A lone tryptophan lies among the phenylalanines and valines of the site studied here, a largely helical surface of bacterial holo-[acyl-carrier-protein] synthase that is also rich in arginine. The binder was a helical miniprotein of 71 residues.

Target sequence: MGIDHCEVERVARTLERFGERFLRRVFTEEEVRYCLRFSSPAERLAARFAAKEATAKALGTGLSHGVGWKMIEVRREKGKEPRLYLSGRAAVIACERGIMRWHLAITHAGGLATAIVIGEGGWNSGSEREPAAKSEEEPTAGS

Starting binder sequence: DEEEDDDANLAIRMLGMSLDEAIAFLARVVKSGKYRLTPAVLFDLLRVVQIPSPEELARAVRRVLERARRQ

A model of the two together, with the target as the first chain:
């Protein structure tokens, strides 16, 4: 699990000072396009920054060991919850650690964006031990 | 892309730091000599972390420089 927060005003100041250099180094084009459609892009950018940091903590790497900012992407479709998509080295490490599914929760209040990230699959290595128990569970039979 | 704007990379890394962490970080960067961090640049970078008074920013810059001088 990873949790992190990011002050919206810090992101606003960084965006004001560094502009596109900040954006292109941290966010995918899709993330930038999405966030810039809003009247307060710094709030959504801060949420994505916090999510990337929290994901990197959940991976155990931080933004190091070849894990870059853009390899952890937050996507959101209208009317749906935000979701994480990992690529590159981040995806490889997640796979090596048996993380098969990601859960992301974002909140912003009081000028602070907070992200909680849970990597699921500590026991989904059970798909490697697939058969024995599986036929019986989820949710019991049925299928 | 780090080469294009090293101060932008520093600011990005500082977004998640406390003021004390940022001061320690910048002091290491100053001591390394890898970037040319003048007092004016240090001032701008520390503004990312906190919106203090000019006096507080000046003190933070002095703390960075003093810490960097420690051998």
């Amino acid at each position: 699990m990873g949790i992190d927060h990011c002050e919206v005003e810090r992101v606003a100041r960084t965006l004001e000072r560094f502009g596109e250099r900040f954006l292109r180094r941290v966010f995918t084009e899709e993330e930038v396009r999405y966030c810039l459609r809003f009247s307060s892009p710094a709030e959504r950018l801060a949420a994505r920054f916090a999510a990337k940091e929290a994901t990197a903590k959940a991976l155990g790497t931080g933004l190091s060991h070849g894990v870059g900012w853009k390899m952890i992407e937050v996507r959101r479709e209208k009317g749906k919850e935000p979701r994480l998509y990992l690529s590159g080295r981040a995806a490889v490490i997640a796979c090596e650690r048996g993380i098969m599914r990601w859960h992301l929760a974002i909140t912003h209040a009081g000028g602070l964006a907070t992200a909680i990230v849970i990597g699921e699959g500590g026991w989904n290595s059970g798909s490697e031990r697939e058969p024995a128990a599986k036929s019986e569970e989820e949710p019991t039979a049925g299928s | 892309d780090e080469e294009e704007d090293d101060d932008a990379n520093l600011a990005i890394r500082m977004l998640g730091m406390s003021l004390d962490e940022a001061i320690a970080f910048l002091a290491r960067v100053v001591k390394s000599g890898k970037y040319r961090l003048t007092p004016a640049v240090l001032f701008d970078l520390l503004r990312v972390v906190q919106i203090p008074s000019p006096e507080e920013l000046a003190r933070a810059v002095r703390r960075v420089l003093e810490r960097a001088r420690r051998q």

Nothing here was measured: the structures and all effects on binding came from a prediction model and are, at best, reasonable guesses.

The binder's first helix lay across the target's Phe18, Phe22, Val26, Phe49 and Trp69, while its third helix met the target's Arg10, Arg13 and Arg17. Each mutant carried one swap and was compared with the reference, the best design up to that point.

## Isoleucine in place of Val48

Val48, in the binder's third helix, hydrogen-bonded through its backbone to the target's Arg13. Lengthening it to isoleucine left predicted binding essentially unchanged, and valine stayed. Isoleucine kept the hydrogen bond and added packing against Arg13. A main-chain bond can be made by either residue, which probably explains the tolerance.

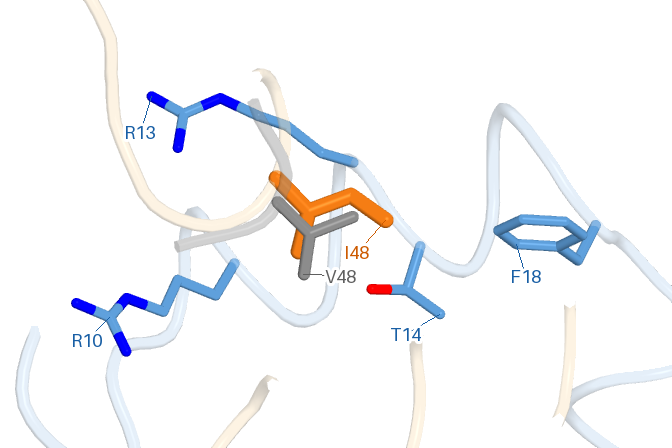
Isoleucine (orange) in place of the binder's Val48 (gray), with the target's Arg10, Arg13, Thr14 and Phe18 in blue. In every panel, a dashed line is a polar contact in that particular model; the discussion ignores those that don't recur across predictions.

## Glutamine in place of Ala8

In the binder's first helix, Ala8 rested its methyl group on the target's Phe18. The swap to glutamine was computed to be unfavorable and was discarded. The mutant could not be placed on the target with confidence, so its contacts were unknown. A long, polar side chain may fit badly where a helix runs close to an aromatic ring.

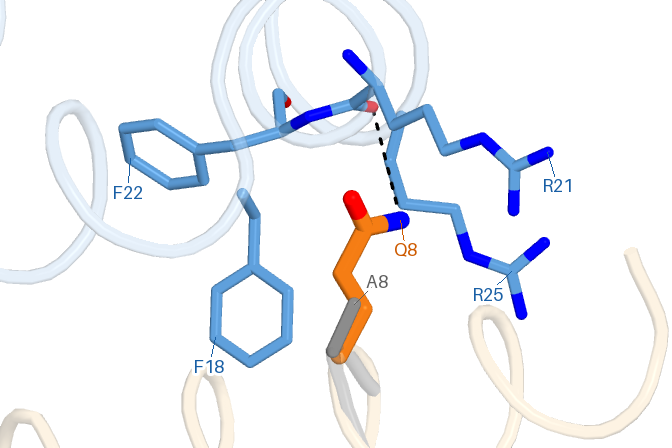
Glutamine in place of the binder's Ala8, near the target's Phe18, Arg21, Phe22 and Arg25.

## Glutamate in place of Asp5

Asp5, near the start of the same helix, only grazed the target's Arg25. With glutamate there, predicted binding was about the same, and the reference stood. The longer acid found no lasting partner on the target. Keeping the charge at so peripheral a position apparently changed little.

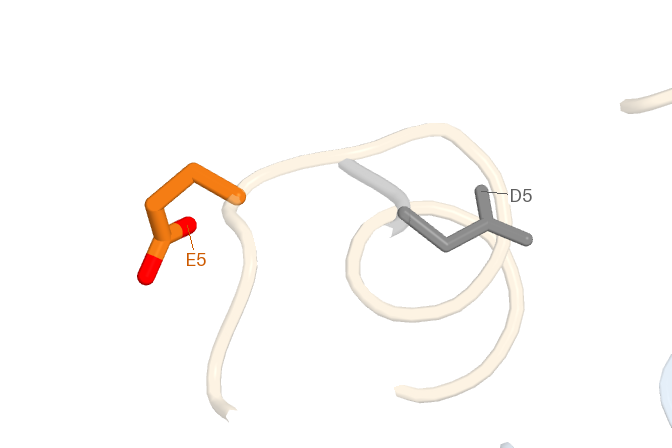
Glutamate in place of the binder's Asp5, with the old binder laid onto the new pose and no target residue near enough to draw.

## Glycine in place of Ile51

Ile51, in the loop after the binder's third helix, packed against the target's Arg13. The glycine mutant was a better predicted binder and became the reference.

Glycine scarcely reached Arg13, so the contacts alone did not account for the gain. Having no side chain, it can adopt backbone angles that a branched residue cannot, and it may have let the end of the helix settle more comfortably beside the arginine.

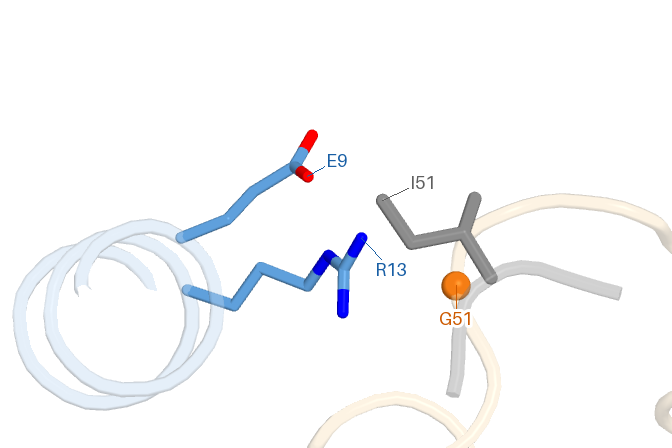
Glycine in place of the binder's Ile51, beside the target's Glu9 and Arg13.

## Asparagine in place of Gly16

Gly16 sat in the loop following the binder's first helix and just brushed the target's Arg10. Predicted binding was stronger with asparagine, and this swap joined Gly51 in the reference.

The new side chain reached the target's strand, hydrogen-bonding to Asp4 and the backbone of His5, as well as to Glu53 in a helix. It also packed against the target's Cys6, Phe49 and Glu53, while the binder's neighboring Leu15 gained contact with the target's Val11 and Thr14. An amide can donate hydrogen bonds to both carboxylates and backbone carbonyls, so asparagine probably made use of a polar recess that glycine had left empty.

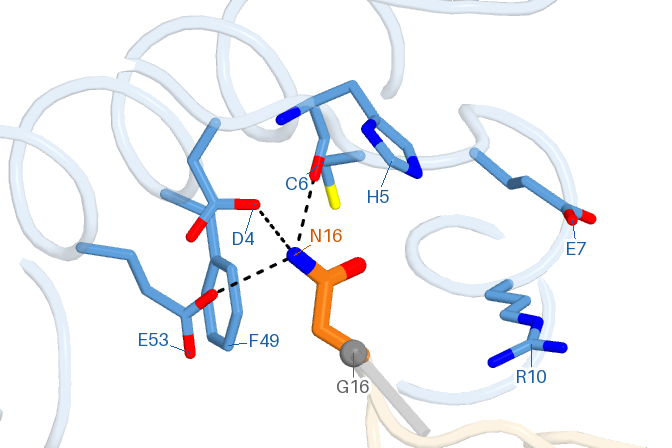
Asparagine in place of the binder's Gly16, among the target's Asp4, His5, Cys6, Glu7, Arg10, Phe49 and Glu53.

## Arginine in place of Asp7

In the reference, Asp7 of the binder's first helix packed on the target's Phe18 and formed a salt bridge with its Arg21. Reversing the charge with arginine was computed to be favorable, and the swap was carried forward.

Arg7 still lay on Phe18, although its charge came close to the like charge of the target's Arg17. Meanwhile the binder's Glu4 formed a salt bridge with Arg17 and packed on Arg21, its Asp5 took over the bridge to Arg21, and its Ala8 lost contact with that residue. The gain plausibly arose from this new pairing of charges. Arginine may also have eased repulsion within the binder's very acidic opening stretch.

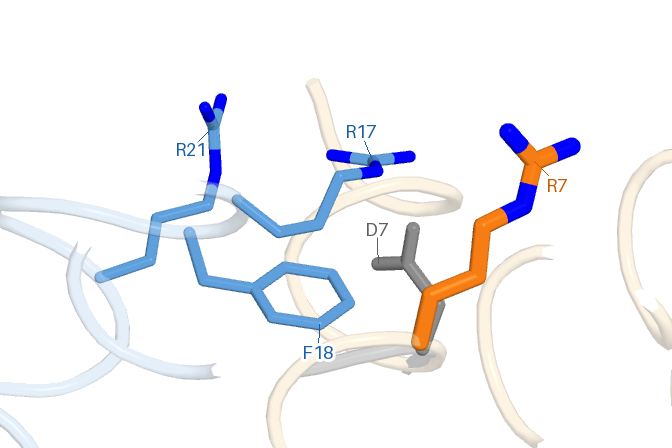
Arginine in place of the binder's Asp7, with the target's Arg17, Phe18 and Arg21.

## Isoleucine in place of Val48, on a new background

With Gly51, Asn16 and Arg7 present, the binder's Val48 still made its backbone hydrogen bond to the target's Arg13. Isoleucine again proved neutral for predicted binding and was not adopted. It preserved that bond and packed on the target's Arg13 and Thr14. On both backgrounds, extra side-chain contact here seemed to be worth little.

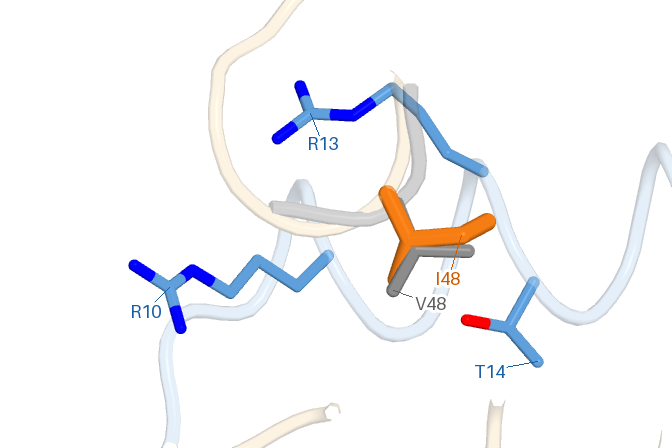
Isoleucine in place of the binder's Val48, near the target's Arg10, Arg13 and Thr14.

## Glutamate in place of Asp44

Asp44, in the binder's third helix, packed against the target's Arg17 and formed a salt bridge with it. The glutamate mutant was neither a better nor a poorer predicted binder, so aspartate remained. The packing was lost but the salt bridge survived, suggesting that the flexible arginine could meet an acid of either length.

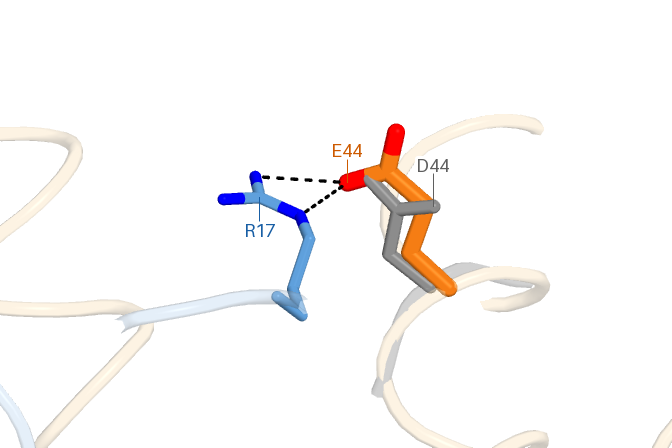
Glutamate in place of the binder's Asp44, facing the target's Arg17.

## Asparagine in place of Asp44

The same binder aspartate, paired with the target's Arg17, was next exchanged for its uncharged amide. Predicted binding was weaker, and the mutant was set aside. Asparagine held no persistent contact with the target. Since glutamate had changed the length without penalty, whereas asparagine kept the shape and lost ground, the negative charge was most likely what counted.

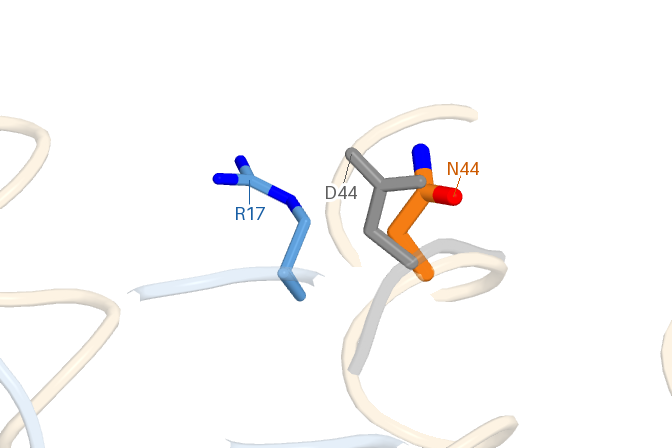
Asparagine in place of the binder's Asp44, with the target's Arg17.

## Aspartate in place of Leu15

Leu15, at the end of the binder's first helix, nestled against the target's Arg10, Val11, Thr14, Phe22 and Phe49, and its backbone hydrogen-bonded to Arg10. The aspartate mutant was a far poorer predicted binder and was rejected.

No reliable bound arrangement emerged for it. Aspartate presumably gave up leucine's hydrophobic packing and brought a charge into a largely nonpolar pocket, where shedding its water would be costly. The nearby Arg10 was apparently no compensation.

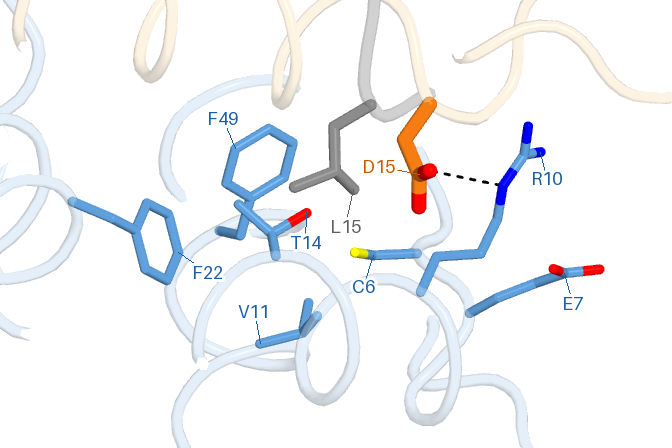
Aspartate in place of the binder's Leu15, with the target's Cys6, Glu7, Arg10, Val11, Thr14, Phe22 and Phe49.

## Proline in place of Gln50

Gln50 closed the binder's third helix and made only glancing contact with the target's Arg13. Proline was computed to be unfavorable there, and glutamine was retained.

The ring packed on the target's Glu9 and Arg10, but the backbone hydrogen bonds from the binder's Val48 to Arg13 and from its Val49 to Arg10 disappeared. The binder's Asn16 also lost contact with the target's Cys6. Proline is rigid and lacks an amide hydrogen, so it probably distorted the turn that presented the backbone to these arginines.

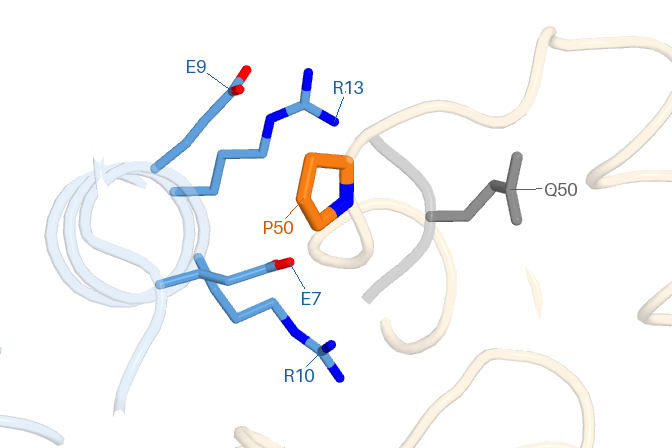
Proline in place of the binder's Gln50, near the target's Glu7, Glu9, Arg10 and Arg13.

## Tryptophan in place of Ile12

From the binder's first helix, Ile12 packed against the target's Phe22, Arg25, Val26 and Trp69. With tryptophan, predicted binding was much weaker, and the reference stood.

Tryptophan touched the same target residues, and the binder's Ala8 even regained contact with the target's Arg21, so the contacts did not explain the loss. One possibility is that the rigid indole was too large for a hollow that isoleucine already filled.

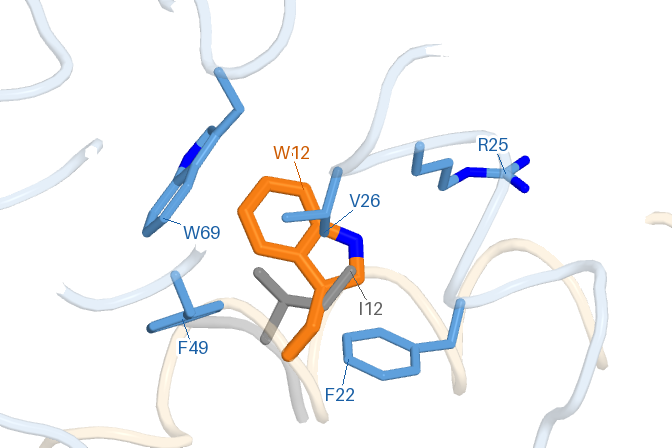
Tryptophan in place of the binder's Ile12, with the target's Phe22, Arg25, Val26, Phe49 and Trp69.

## Tryptophan in place of Ala11

The adjacent binder residue, Ala11, touched only the target's Phe18. Enlarging it to tryptophan gave a poorer predicted binder, which was dropped.

The indole spread over the target's Arg13, Thr14, Arg17 and Phe18 and hydrogen-bonded to Thr14. However, the binder's Leu15 lost its packing on the target's Val11, and its Asp44 no longer packed on Arg17, which now lay near the like charge of the binder's Arg47. The bulky ring seemed to win its contacts at its neighbors' expense.

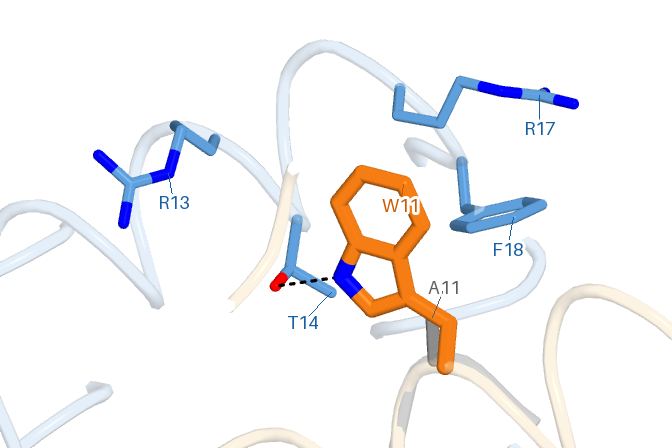
Tryptophan in place of the binder's Ala11, against the target's Arg13, Thr14, Arg17 and Phe18.

## Serine in place of Glu4

Glu4, early in the binder's first helix, formed a salt bridge with the target's Arg17 and packed on its Arg21. The swap to serine was computed to be unfavorable and was not kept.

Serine still touched Arg21, as the binder's Ala8 now did, but the salt bridge was gone. The binder's Arg7 moved away from the target's Phe18 and Arg17, and its Asp44 stopped packing on Arg17. The glutamate had probably helped to organize this cluster of charges.

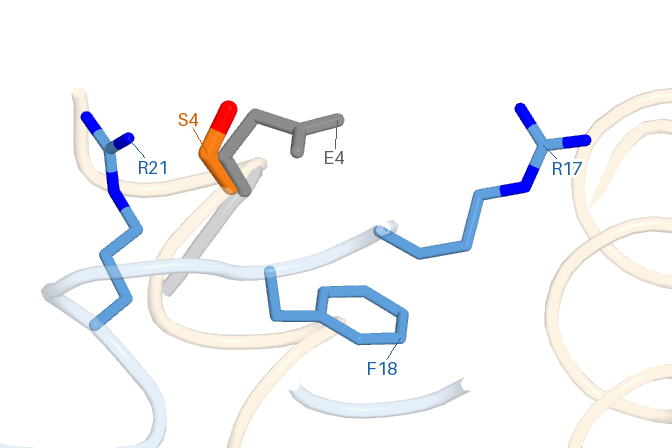
Serine in place of the binder's Glu4, with the target's Arg17, Phe18 and Arg21.

## Alanine in place of Leu45

Leu45, in the binder's third helix, lay at the very edge of contact with the target's Phe18. Predicted binding was weaker with alanine, so leucine stayed. Alanine made no consistent contact with the target, but losing so faint a touch hardly explained the result. Leucine may instead have supported the packing of the binder's own helices.

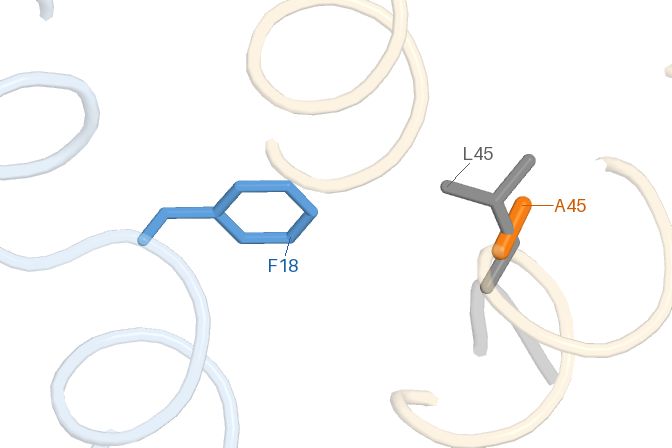
Alanine in place of the binder's Leu45, near the target's Phe18.

## Lysine in place of Glu4

The binder's Glu4, which bridged to the target's Arg17 and lay against its Arg21, was also given the opposite charge. The lysine mutant was a poorer predicted binder and was discarded.

As with serine, the residue still packed on Arg21, the binder's Ala8 joined it there, and the binder's Arg7 left the target's Phe18 and Arg17. That a short neutral residue and a long basic one had such similar effects pointed to the missing carboxylate as the common cause.

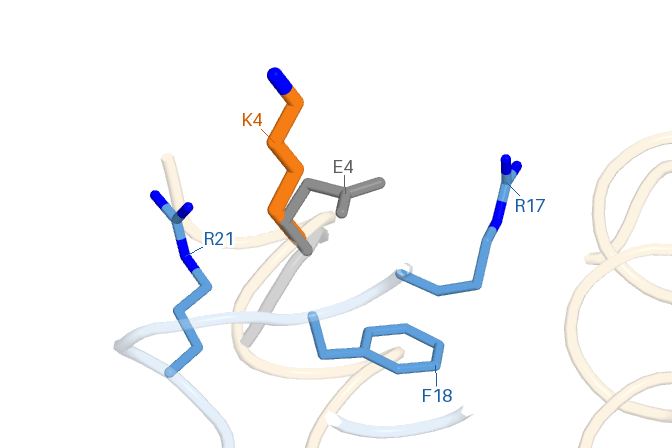
Lysine in place of the binder's Glu4, with the target's Arg17, Phe18 and Arg21.

## The resulting design

The best design carried glycine in place of Ile51, asparagine in place of Gly16 and arginine in place of Asp7. It was a far better predicted binder than the starting design, and its interface was modelled with confidence.

Final binder sequence: DEEEDDRANLAIRMLNMSLDEAIAFLARVVKSGKYRLTPAVLFDLLRVVQGPSPEELARAVRRVLERARRQ

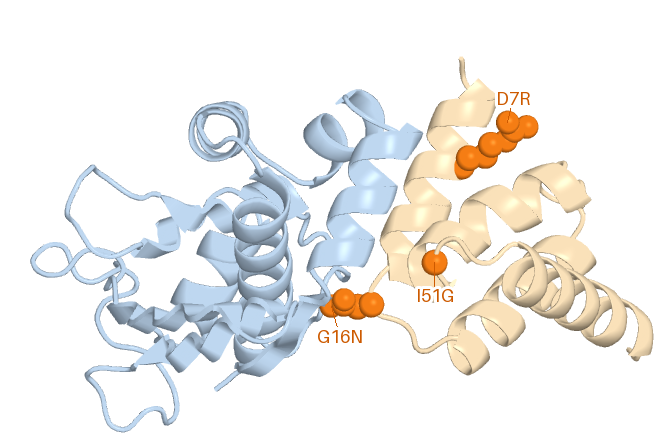
The whole final complex, with the target in pale blue, the binder in pale orange and the side chains that differ from the start as orange spheres.

## What the target wants from a binder

The predictions favor a first helix anchored by medium-sized aliphatic side chains: Leu15 among the target's Val11, Thr14, Phe22 and Phe49, and Ile12 against its Phe22, Val26 and Trp69. Aspartate at the former and tryptophan at the latter caused the largest predicted losses. Binder positions 8 and 11, facing the target's Phe18, appear best kept small, while position 16 favors asparagine, whose amide can reach the target's Glu53 and His5 backbone.

Around this core, the predictions favor acids at binder positions 4 and 44 to pair with the target's Arg17, with either aspartate or glutamate serving at 44. Acid is not preferred everywhere, since arginine outperformed aspartate at binder position 7, over the target's Phe18. Finally, the end of the binder's third helix is best left free to hydrogen-bond through its backbone to the target's Arg10 and Arg13. There the predictions accept valine or isoleucine at 48, prefer leucine to alanine at 45 and glycine to isoleucine at 51, and argue against proline at 50.